A tryptophan set among the leucines and valine of a helix is the most distinctive residue at this site on the target, a DUF6908 domain-containing protein from Bacteroidota. The binder was an antibody Fv, whose heavy chain (HC) and light chain (LC) are each numbered sequentially here.

Target sequence: MANPYNKKRGRSRTRNVNKAMESLNQNAKEIFCKIIDAMNGKQNLKLHAKNCFPLIIEQIGYNIDTEFGKGCLYSFCQYFVQNGDLMQDPEMCFLVVDNRTDKSAAIDDVYVFPYMYQLARLCFYECSIDMCDKIVEVKTAMQIKHKLLAQVWLDELKSLGFLKLL

Starting Fv: VH: QVQLVESGGGVVQPGRSLRLSCAASGFSVEVASTHWVRQTPDRGLEWVAIIFPAVDINFYADSVKGRFTISRDNYKNTLYLQMNSLRAEDTAVYFCARTKSFLPSYQYIAYWGQGTLVTVSS VL: DIQMTQSPSTLSASVGDRVTITCRASQSDDDSLAWYQQKPGKAPKLLIYKASNLGTGVPSRFSGSGSGTEFTLTISGLQPDDFVTYYCLQALDKPTFGQGTKVEIK

Structure prediction before any mutation:
Amino acid sequence: MANPYNKKRGRSRTRNVNKAMESLNQNAKEIFCKIIDAMNGKQNLKLHAKNCFPLIIEQIGYNIDTEFGKGCLYSFCQYFVQNGDLMQDPEMCFLVVDNRTDKSAAIDDVYVFPYMYQLARLCFYECSIDMCDKIVEVKTAMQIKHKLLAQVWLDELKSLGFLKLL
Amino acid sequence: QVQLVESGGGVVQPGRSLRLSCAASGFSVEVASTHWVRQTPDRGLEWVAIIFPAVDINFYADSVKGRFTISRDNYKNTLYLQMNSLRAEDTAVYFCARTKSFLPSYQYIAYWGQGTLVTVSS
Amino acid sequence: DIQMTQSPSTLSASVGDRVTITCRASQSDDDSLAWYQQKPGKAPKLLIYKASNLGTGVPSRFSGSGSGTEFTLTISGLQPDDFVTYYCLQALDKPTFGQGTKVEIK
């Protein structure tokens, strides 16, 4: 059955051709995991570095079957306010399989697959992983683009001081 | 270190075409928003074009729309400005530039090339 | 599209003076205003972003203020290198520059 936290999942009508998806590089994965670990099991976290758009992190899904183990879904969203409306700039979603026995275990046991990009100002939305309670299809070229975007964004969040708020 | 180096400027007659190049280093044109901005002594700075590589959307100033095309080559890490149907008012120093942020939030241009001169005259 | 009106076009001042330059936007844009300094023959340098935040390595004699449609760059205690041209930029929509202000020695 559909996970109630999977409301931002994408969908594809292409046949199940492949499950090839790429995880974040080491640097980005370390940044991502520091942020997620700071949630301490809560469903969301808000970080507001000086002179930056605030960042909201939410767990939006769980119990996704993958070849790497059970996955969870997370949303990272920076936003600004325009005429009273919250504008995502940007939002990205991540499929995470964390096989660590505890937070001190090797980060190599964590897989982080970026799979969605939204920019409200330009009315833009892409989703590269079609899933329900398991992976259905991956648009591999698009998913690689999402990985590259996430790596740049996470590195920038660190440079802007977001990790110091943890 | 972020660097942007423009080339391809020169003297051309009205109605002709010219392609400017911008070699980027220290970042990837595949994931960064980049701009062309031009300048004349009497009109000052004028934004010309932006490429949003993440979303495959390009925007142009009204003065150049339909005549200029911004593009990139990810393999060469190079940004281009194809300028067609050139007019005398297109005479300017053309800068290649990158925003402070990698993401398409505010367009605070922070990194600039040295500029390349385009002169359109008979 | 947003129009940016910068004033004055030229400003005469002496070393040590405090000067202000004003930029008005035709529409409010969530304070997405930047200020640039440009020395002759050089590319512009970012001084202020998001109306009031100093750019990297920018001296504290530069400050920005304002919100909505009216923004101000203030230079407190002009130095010899400050007698150059300044531009504002609206950054939320299509980037739009002001016309520039040349600061000249009196």

In the starting model, that tryptophan, Trp153, joined target Pro90 in contacting HC Leu103 of CDR-H3. The same loop made hydrogen bonds to target Arg121 and Glu156. CDR-H1 rested on target Leu148, Leu149 and Val152, while CDR-H2 reached target Leu122, Phe124, Lys145 and Leu149. All structures and outcomes described here were predicted rather than measured, and real binding may differ.

## Design 1: HC L103D

The first change put aspartate in place of HC Leu103, the residue lying against target Pro90 and Trp153. Computed binding went down sharply, and the Fv could no longer be placed on the target with confidence. The likely cause was the cost of burying a carboxylate against nonpolar rings.

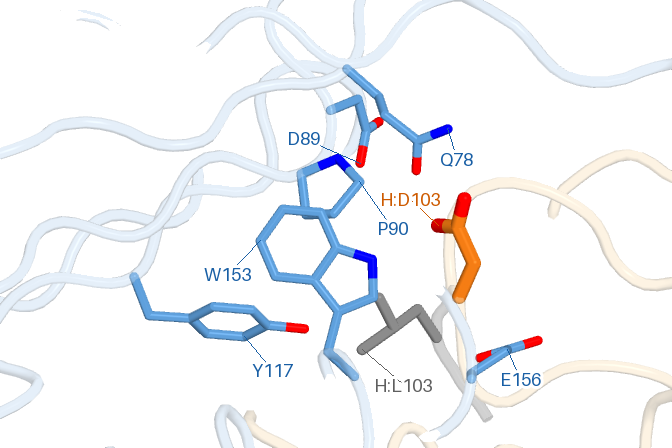
HC L103D is shown with the old side chain in gray, the new one in orange and target residues, including Pro90 and Trp153, in blue. Throughout, dashed lines are the polar contacts of just the one model drawn; a bond that most other predictions lack is treated as absent in the text.

## Design 2: HC Y106M

HC Tyr106 in CDR-H3, which only grazed target Phe53, became methionine. The change was predicted to be harmless but no help, so the starting design remained the current lead. Methionine found no stable partner. Elsewhere, HC Val55 reached target Leu119 and HC Ser105 met target Phe80, while HC Leu103 left target Pro90, shifts that may have offset one another.

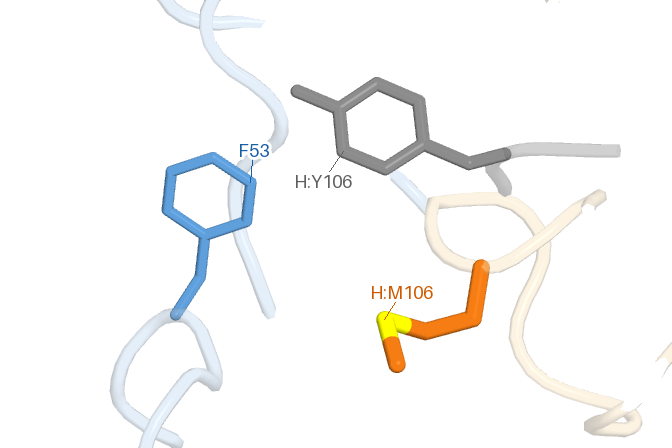
HC Y106M is shown beside target Phe53.

## Design 3: LC D30E

In CDR-L1, LC Asp30, in marginal contact with target Val81, was lengthened to glutamate. The design ranked about level with the current lead and was not kept. The longer side chain reached target Gln82, but this contact, made with the charge unchanged, apparently added little.

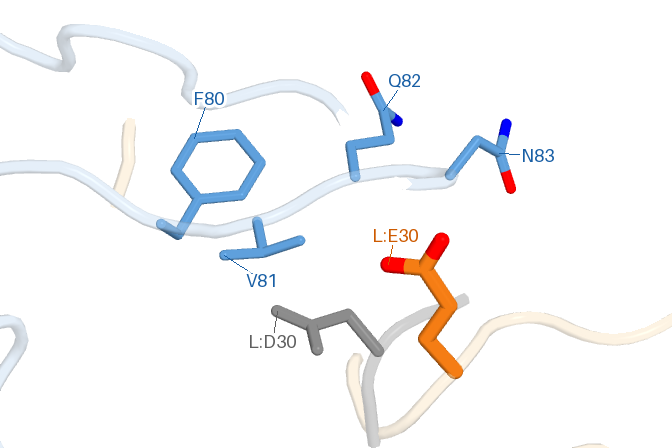
LC D30E appears with target Phe80, Val81, Gln82 and Asn83.

## Design 4: HC S28T

Threonine replaced HC Ser28, a CDR-H1 residue with no consistent target contact. The predicted effect was positive, and this design became the current lead. Threonine did not engage the target either, and HC Leu103 lost its contact with target Pro90, so the contacts did not explain the gain. A branched side chain may have steadied the loop.

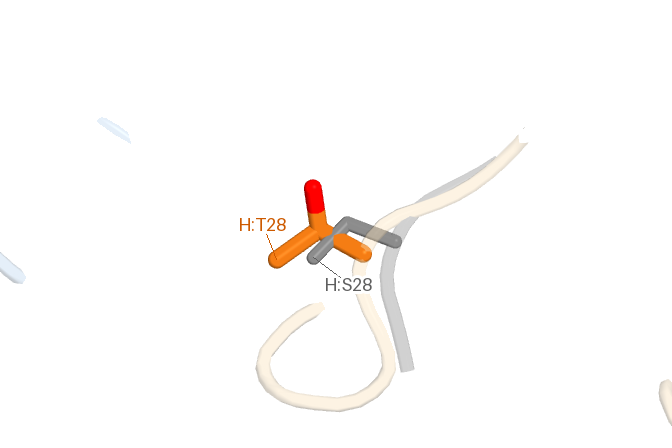
HC S28T is shown with no target residue close enough to be drawn.

## Design 5: HC A54I

HC Ala54 in CDR-H2 was enlarged to isoleucine. The alanine had nestled against target Lys145 and Leu149, with its backbone hydrogen bonded to the lysine. The change was computed to be highly unfavorable, and no reliable binding arrangement emerged. With the backbone so near the target helix, there was probably no room for a bulky branch.

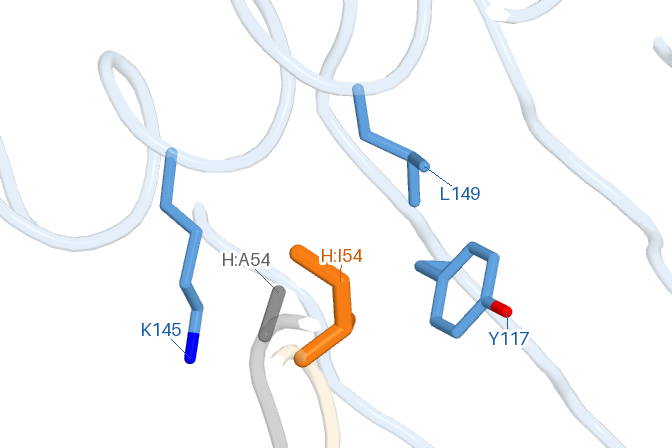
HC A54I is drawn among target Tyr117, Lys145 and Leu149.

## Design 6: LC D93R

This change reversed the charge of LC Asp93 in CDR-L3, which formed a salt bridge with target Arg121 in the current lead. The design ranked far worse, and its position on the target became uncertain. Arginine presumably replaced an attraction with a repulsion between two positive side chains.

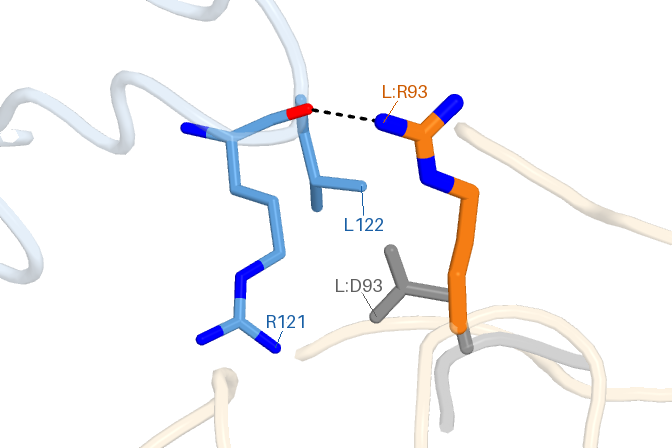
LC D93R is shown near target Arg121 and Leu122.

## Design 7: HC F52S and HC Y106H

HC Phe52, which lay on target Leu122, became serine, and HC Tyr106, by now resting against target Phe53, became histidine. Together the changes were predicted to be harmful. Serine scarcely reached Leu122, and histidine only brushed target Phe53 and Arg121. Reduced nonpolar packing was a plausible cause, although the share of each change could not be separated.

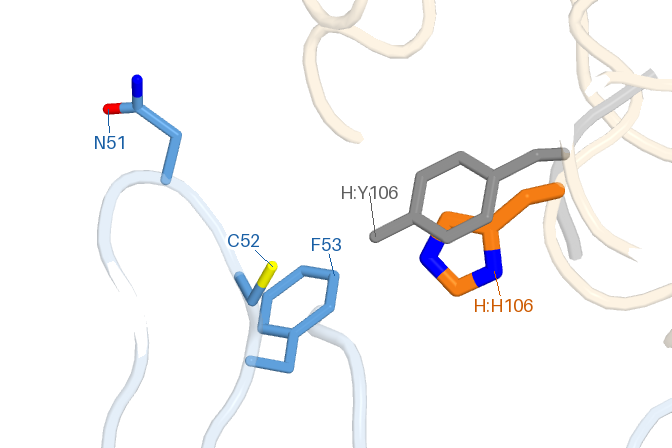
HC Y106H appears with target Asn51, Cys52 and Phe53.

## Design 8: HC V55L

Leucine was substituted for HC Val55, the CDR-H2 residue touching target Phe124. Computed binding went down. The leucine met target Tyr117 instead, while in CDR-H3, HC Leu103 parted from target Trp153 and HC Pro104 from target Leu119. The longer side chain seemed to shift the seating of the Fv, disturbing contacts beyond its own loop.

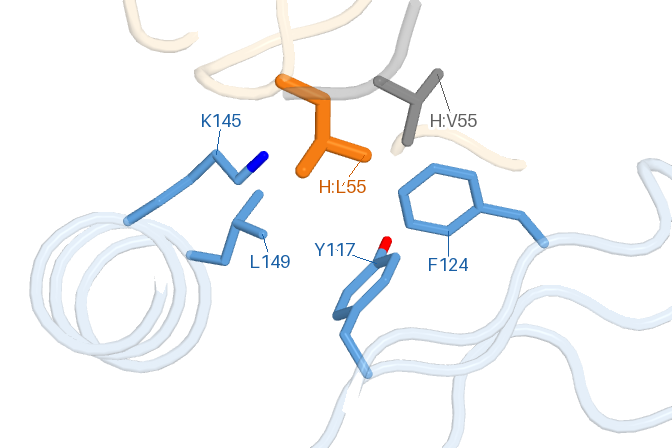
HC V55L is drawn with target Tyr117, Phe124, Lys145 and Leu149.

## Design 9: HC P53Y

HC Pro53 in CDR-H2, which lightly touched target Leu149, became tyrosine. The predicted effect was negative. Tyrosine made a hydrogen bond to target Tyr117 and leaned on both that residue and Leu149, and LC Asp93 packed more closely with target Arg121. However, HC Val31 lost its hold on Leu149. The added contacts may not have repaid that loss and the removal of proline's restraint on the loop.

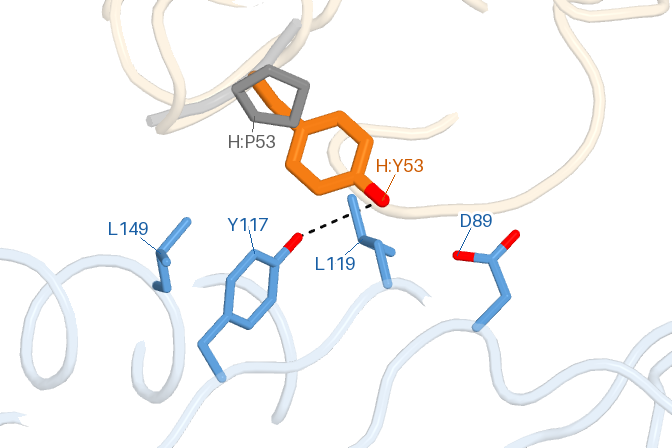
HC P53Y is shown with target Asp89, Tyr117, Leu119 and Leu149.

## Design 10: HC E30L and HC S105Q

HC Glu30 in CDR-H1 became leucine, and HC Ser105 in CDR-H3 became glutamine. The glutamate had skimmed target Lys145 and Leu148, and the serine had made only glancing contact with target Phe53, Asp89 and Arg121. Computed binding went up greatly, and both changes joined HC S28T in the current lead.

Leucine settled against Lys145, whose long aliphatic stem can accept a nonpolar neighbor. Glutamine lay along Phe53 and hydrogen bonded to target Gln78 and the backbone of Asp89. The HC Pro53 backbone also gained a hydrogen bond to target Tyr117, while HC Ala54 left target Leu149. The longer amide probably reached polar partners that serine could not, but the gain belonged to the pair of changes.

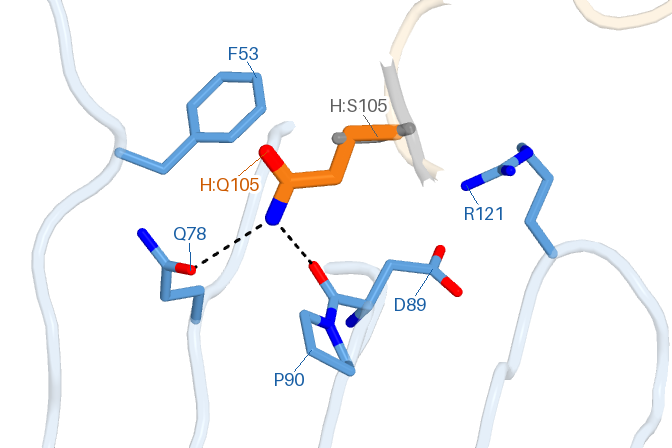
HC S105Q appears among target Phe53, Gln78, Asp89, Pro90 and Arg121.

## Design 11: HC A54S

Serine replaced HC Ala54, which now touched target Tyr117 and Lys145 and retained its backbone bond to the lysine. This was predicted to be very harmful. That bond survived, serine contacted target Leu149, and HC Ile57 met target Leu122, but the packing with Tyr117 and Lys145 disappeared, as did the bond from HC Pro53 to Tyr117. Taken with the isoleucine result, this suggested a tight space that tolerated neither added bulk nor a hydroxyl.

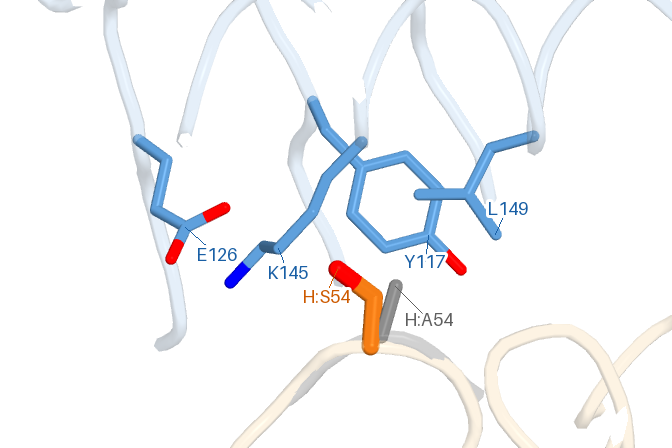
HC A54S is drawn with target Tyr117, Glu126, Lys145 and Leu149.

## Design 12: HC F102Y

HC Phe102 in CDR-H3, which covered target Val152 and bonded through its backbone to target Glu156, became tyrosine. The design ranked worse than the current lead. Tyrosine kept these interactions and also pressed against Glu156, but HC Pro53 and HC Ala54 disengaged from target Tyr117, the alanine meeting target Leu149 instead. Accommodating the hydroxyl may have displaced CDR-H2.

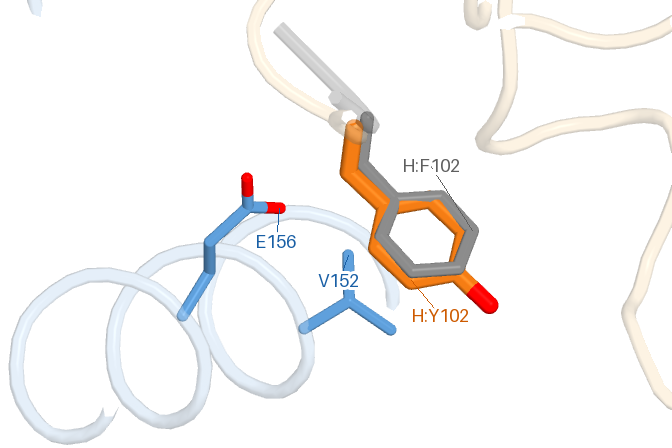
HC F102Y is shown beside target Val152 and Glu156.

## Design 13: HC L30W and HC P53V

Tryptophan replaced HC Leu30, which rested on target Lys145, and valine replaced HC Pro53, whose backbone bonded to target Tyr117. The predicted effect was strongly negative. Tryptophan spread over target Lys145, Leu148 and Leu149, while HC Val31 lost both leucines. The new valine had no lasting target contact, and HC Ala54 left Tyr117. Crowding by the indole, a change in loop shape without proline, or both could have been responsible.

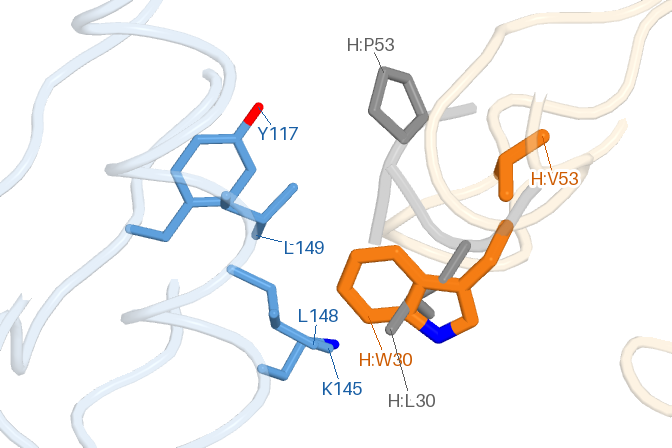
HC L30W and HC P53V appear with target Tyr117, Lys145, Leu148 and Leu149.

## Design 14: HC V55F and LC N53S

HC Val55, against target Phe124, became phenylalanine, and LC Asn53 in CDR-L2, hydrogen bonded to target Asn51, became serine. The combination was computed to be unfavorable. The ring contacted target Tyr117, Leu119, Leu122 and Phe124, whereas serine hardly reached Asn51, whose backbone now bonded to LC Lys50. Hydrogen bonds from HC Pro53 to Tyr117 and from HC Gln105 to target Gln78 were lost. These polar losses may have outweighed the broader packing, though neither change was tested alone.

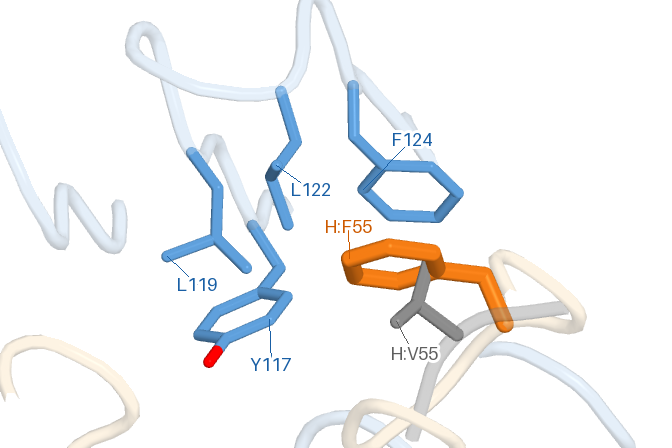
HC V55F is drawn among target Tyr117, Leu119, Leu122 and Phe124.

## Design 15: LC K50L

LC Lys50 in CDR-L2, in faint contact with target Asn51, was exchanged for leucine. Computed binding fell, even though leucine sat more closely against Asn51. The contacts gave no clear explanation, but a hydrocarbon side chain may have been a poor neighbor for this polar loop residue.

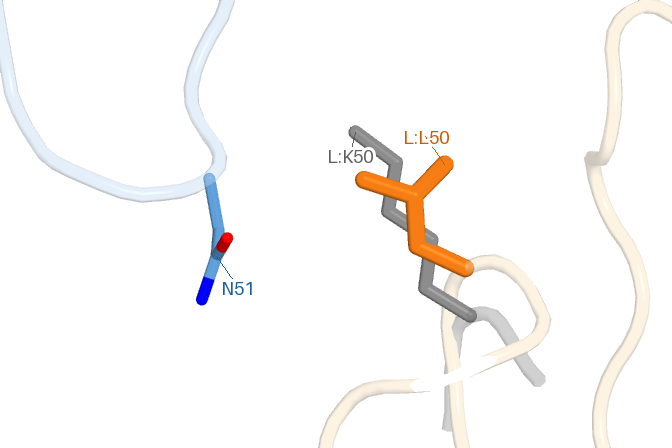
LC K50L is shown next to target Asn51.

## Design 16: HC V55T

HC Val55, still in contact with target Phe124, became threonine. The change was predicted to be helpful and was carried into the current lead. Threonine kept Phe124 and added target Tyr117. Contacts also formed between HC Ala54 and target Leu149, HC Ile57 and target Leu122, and HC Gln105 and target Pro90. Unlike leucine or phenylalanine, threonine preserved valine's compact, beta-branched shape. Its hydroxyl may have suited the surroundings of Tyr117, although no hydrogen bond from it was seen.

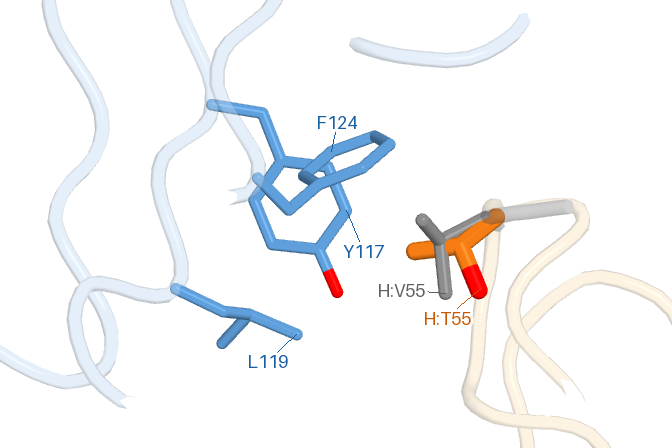
HC V55T appears with target Tyr117, Leu119 and Phe124.

## Design 17: HC L30E and LC L92E

HC Leu30, lying on target Lys145, was returned to glutamate, and LC Leu92 in CDR-L3, which had no regular target partner, also became glutamate. Computed binding was essentially unchanged, and the current lead stood. HC Glu30 still lay against Lys145, and LC Glu92 remained unengaged. HC Leu103 lost contact with target Glu156, as did HC Gln105 with target Pro90. The tolerated reversion hinted that glutamine had mattered more in design 10, but the accompanying LC change left this uncertain.

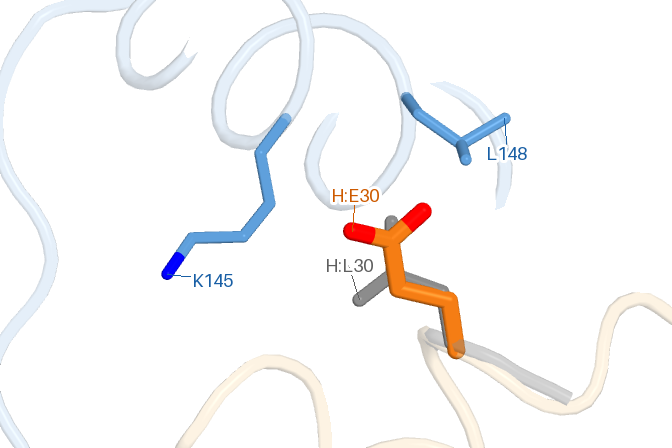
HC L30E is drawn beside target Lys145 and Leu148.

## The resulting interface

Design 16 was the best overall, carrying HC S28T, E30L, V55T and S105Q with an unchanged LC. It ranked far better than the starting design, and its interface was predicted with confidence.

Final Fv: VH: QVQLVESGGGVVQPGRSLRLSCAASGFTVLVASTHWVRQTPDRGLEWVAIIFPATDINFYADSVKGRFTISRDNYKNTLYLQMNSLRAEDTAVYFCARTKSFLPQYQYIAYWGQGTLVTVSS VL: DIQMTQSPSTLSASVGDRVTITCRASQSDDDSLAWYQQKPGKAPKLLIYKASNLGTGVPSRFSGSGSGTEFTLTISGLQPDDFVTYYCLQALDKPTFGQGTKVEIK

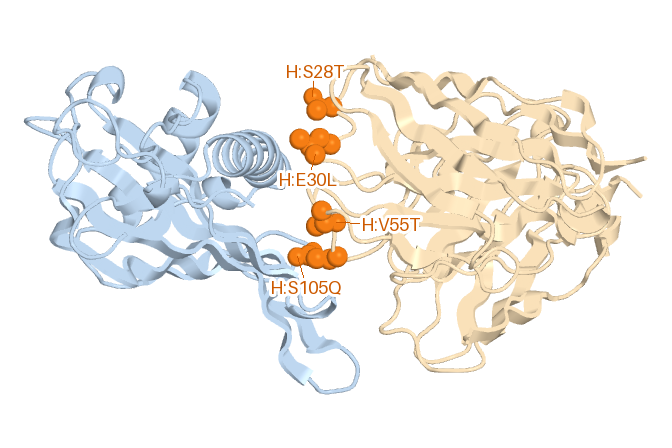
The whole final complex is shown with the target in pale blue, the binder in pale orange and the side chains that differ from the start as orange spheres.

The predictions favored a binder that covered the target's nonpolar surface mainly with its HC loops. HC Val31, Phe102 and Leu103 supplied hydrophobic side chains for the helical face formed by target Leu148, Leu149, Val152 and Trp153, while HC Phe52, Ile57 and Phe59 gathered around target Leu122. Near target Tyr117, Phe124 and Lys145, compact residues were preferred: proline at HC 53, alanine at HC 54 and a small branched residue, best threonine, at HC 55. Threonine was also favored at HC 28, without a direct contact.

The favored polar contacts came from a glutamine at HC 105 reaching target Gln78 and the Asp89 backbone, and from an acidic residue at LC 93 facing target Arg121. The best design also kept HC Ser101 bonded to target Glu156 and polar CDR-L2 residues beside target Asn51.

The predictions disfavored a negative charge at HC 103, a positive charge at LC 93, a hydroxyl at HC 54 or HC 102, and larger side chains at HC 53 to 55. Several bulky replacements touched more of the target yet belonged to designs that ranked worse, so a new contact was best judged by what it cost the rest of the interface.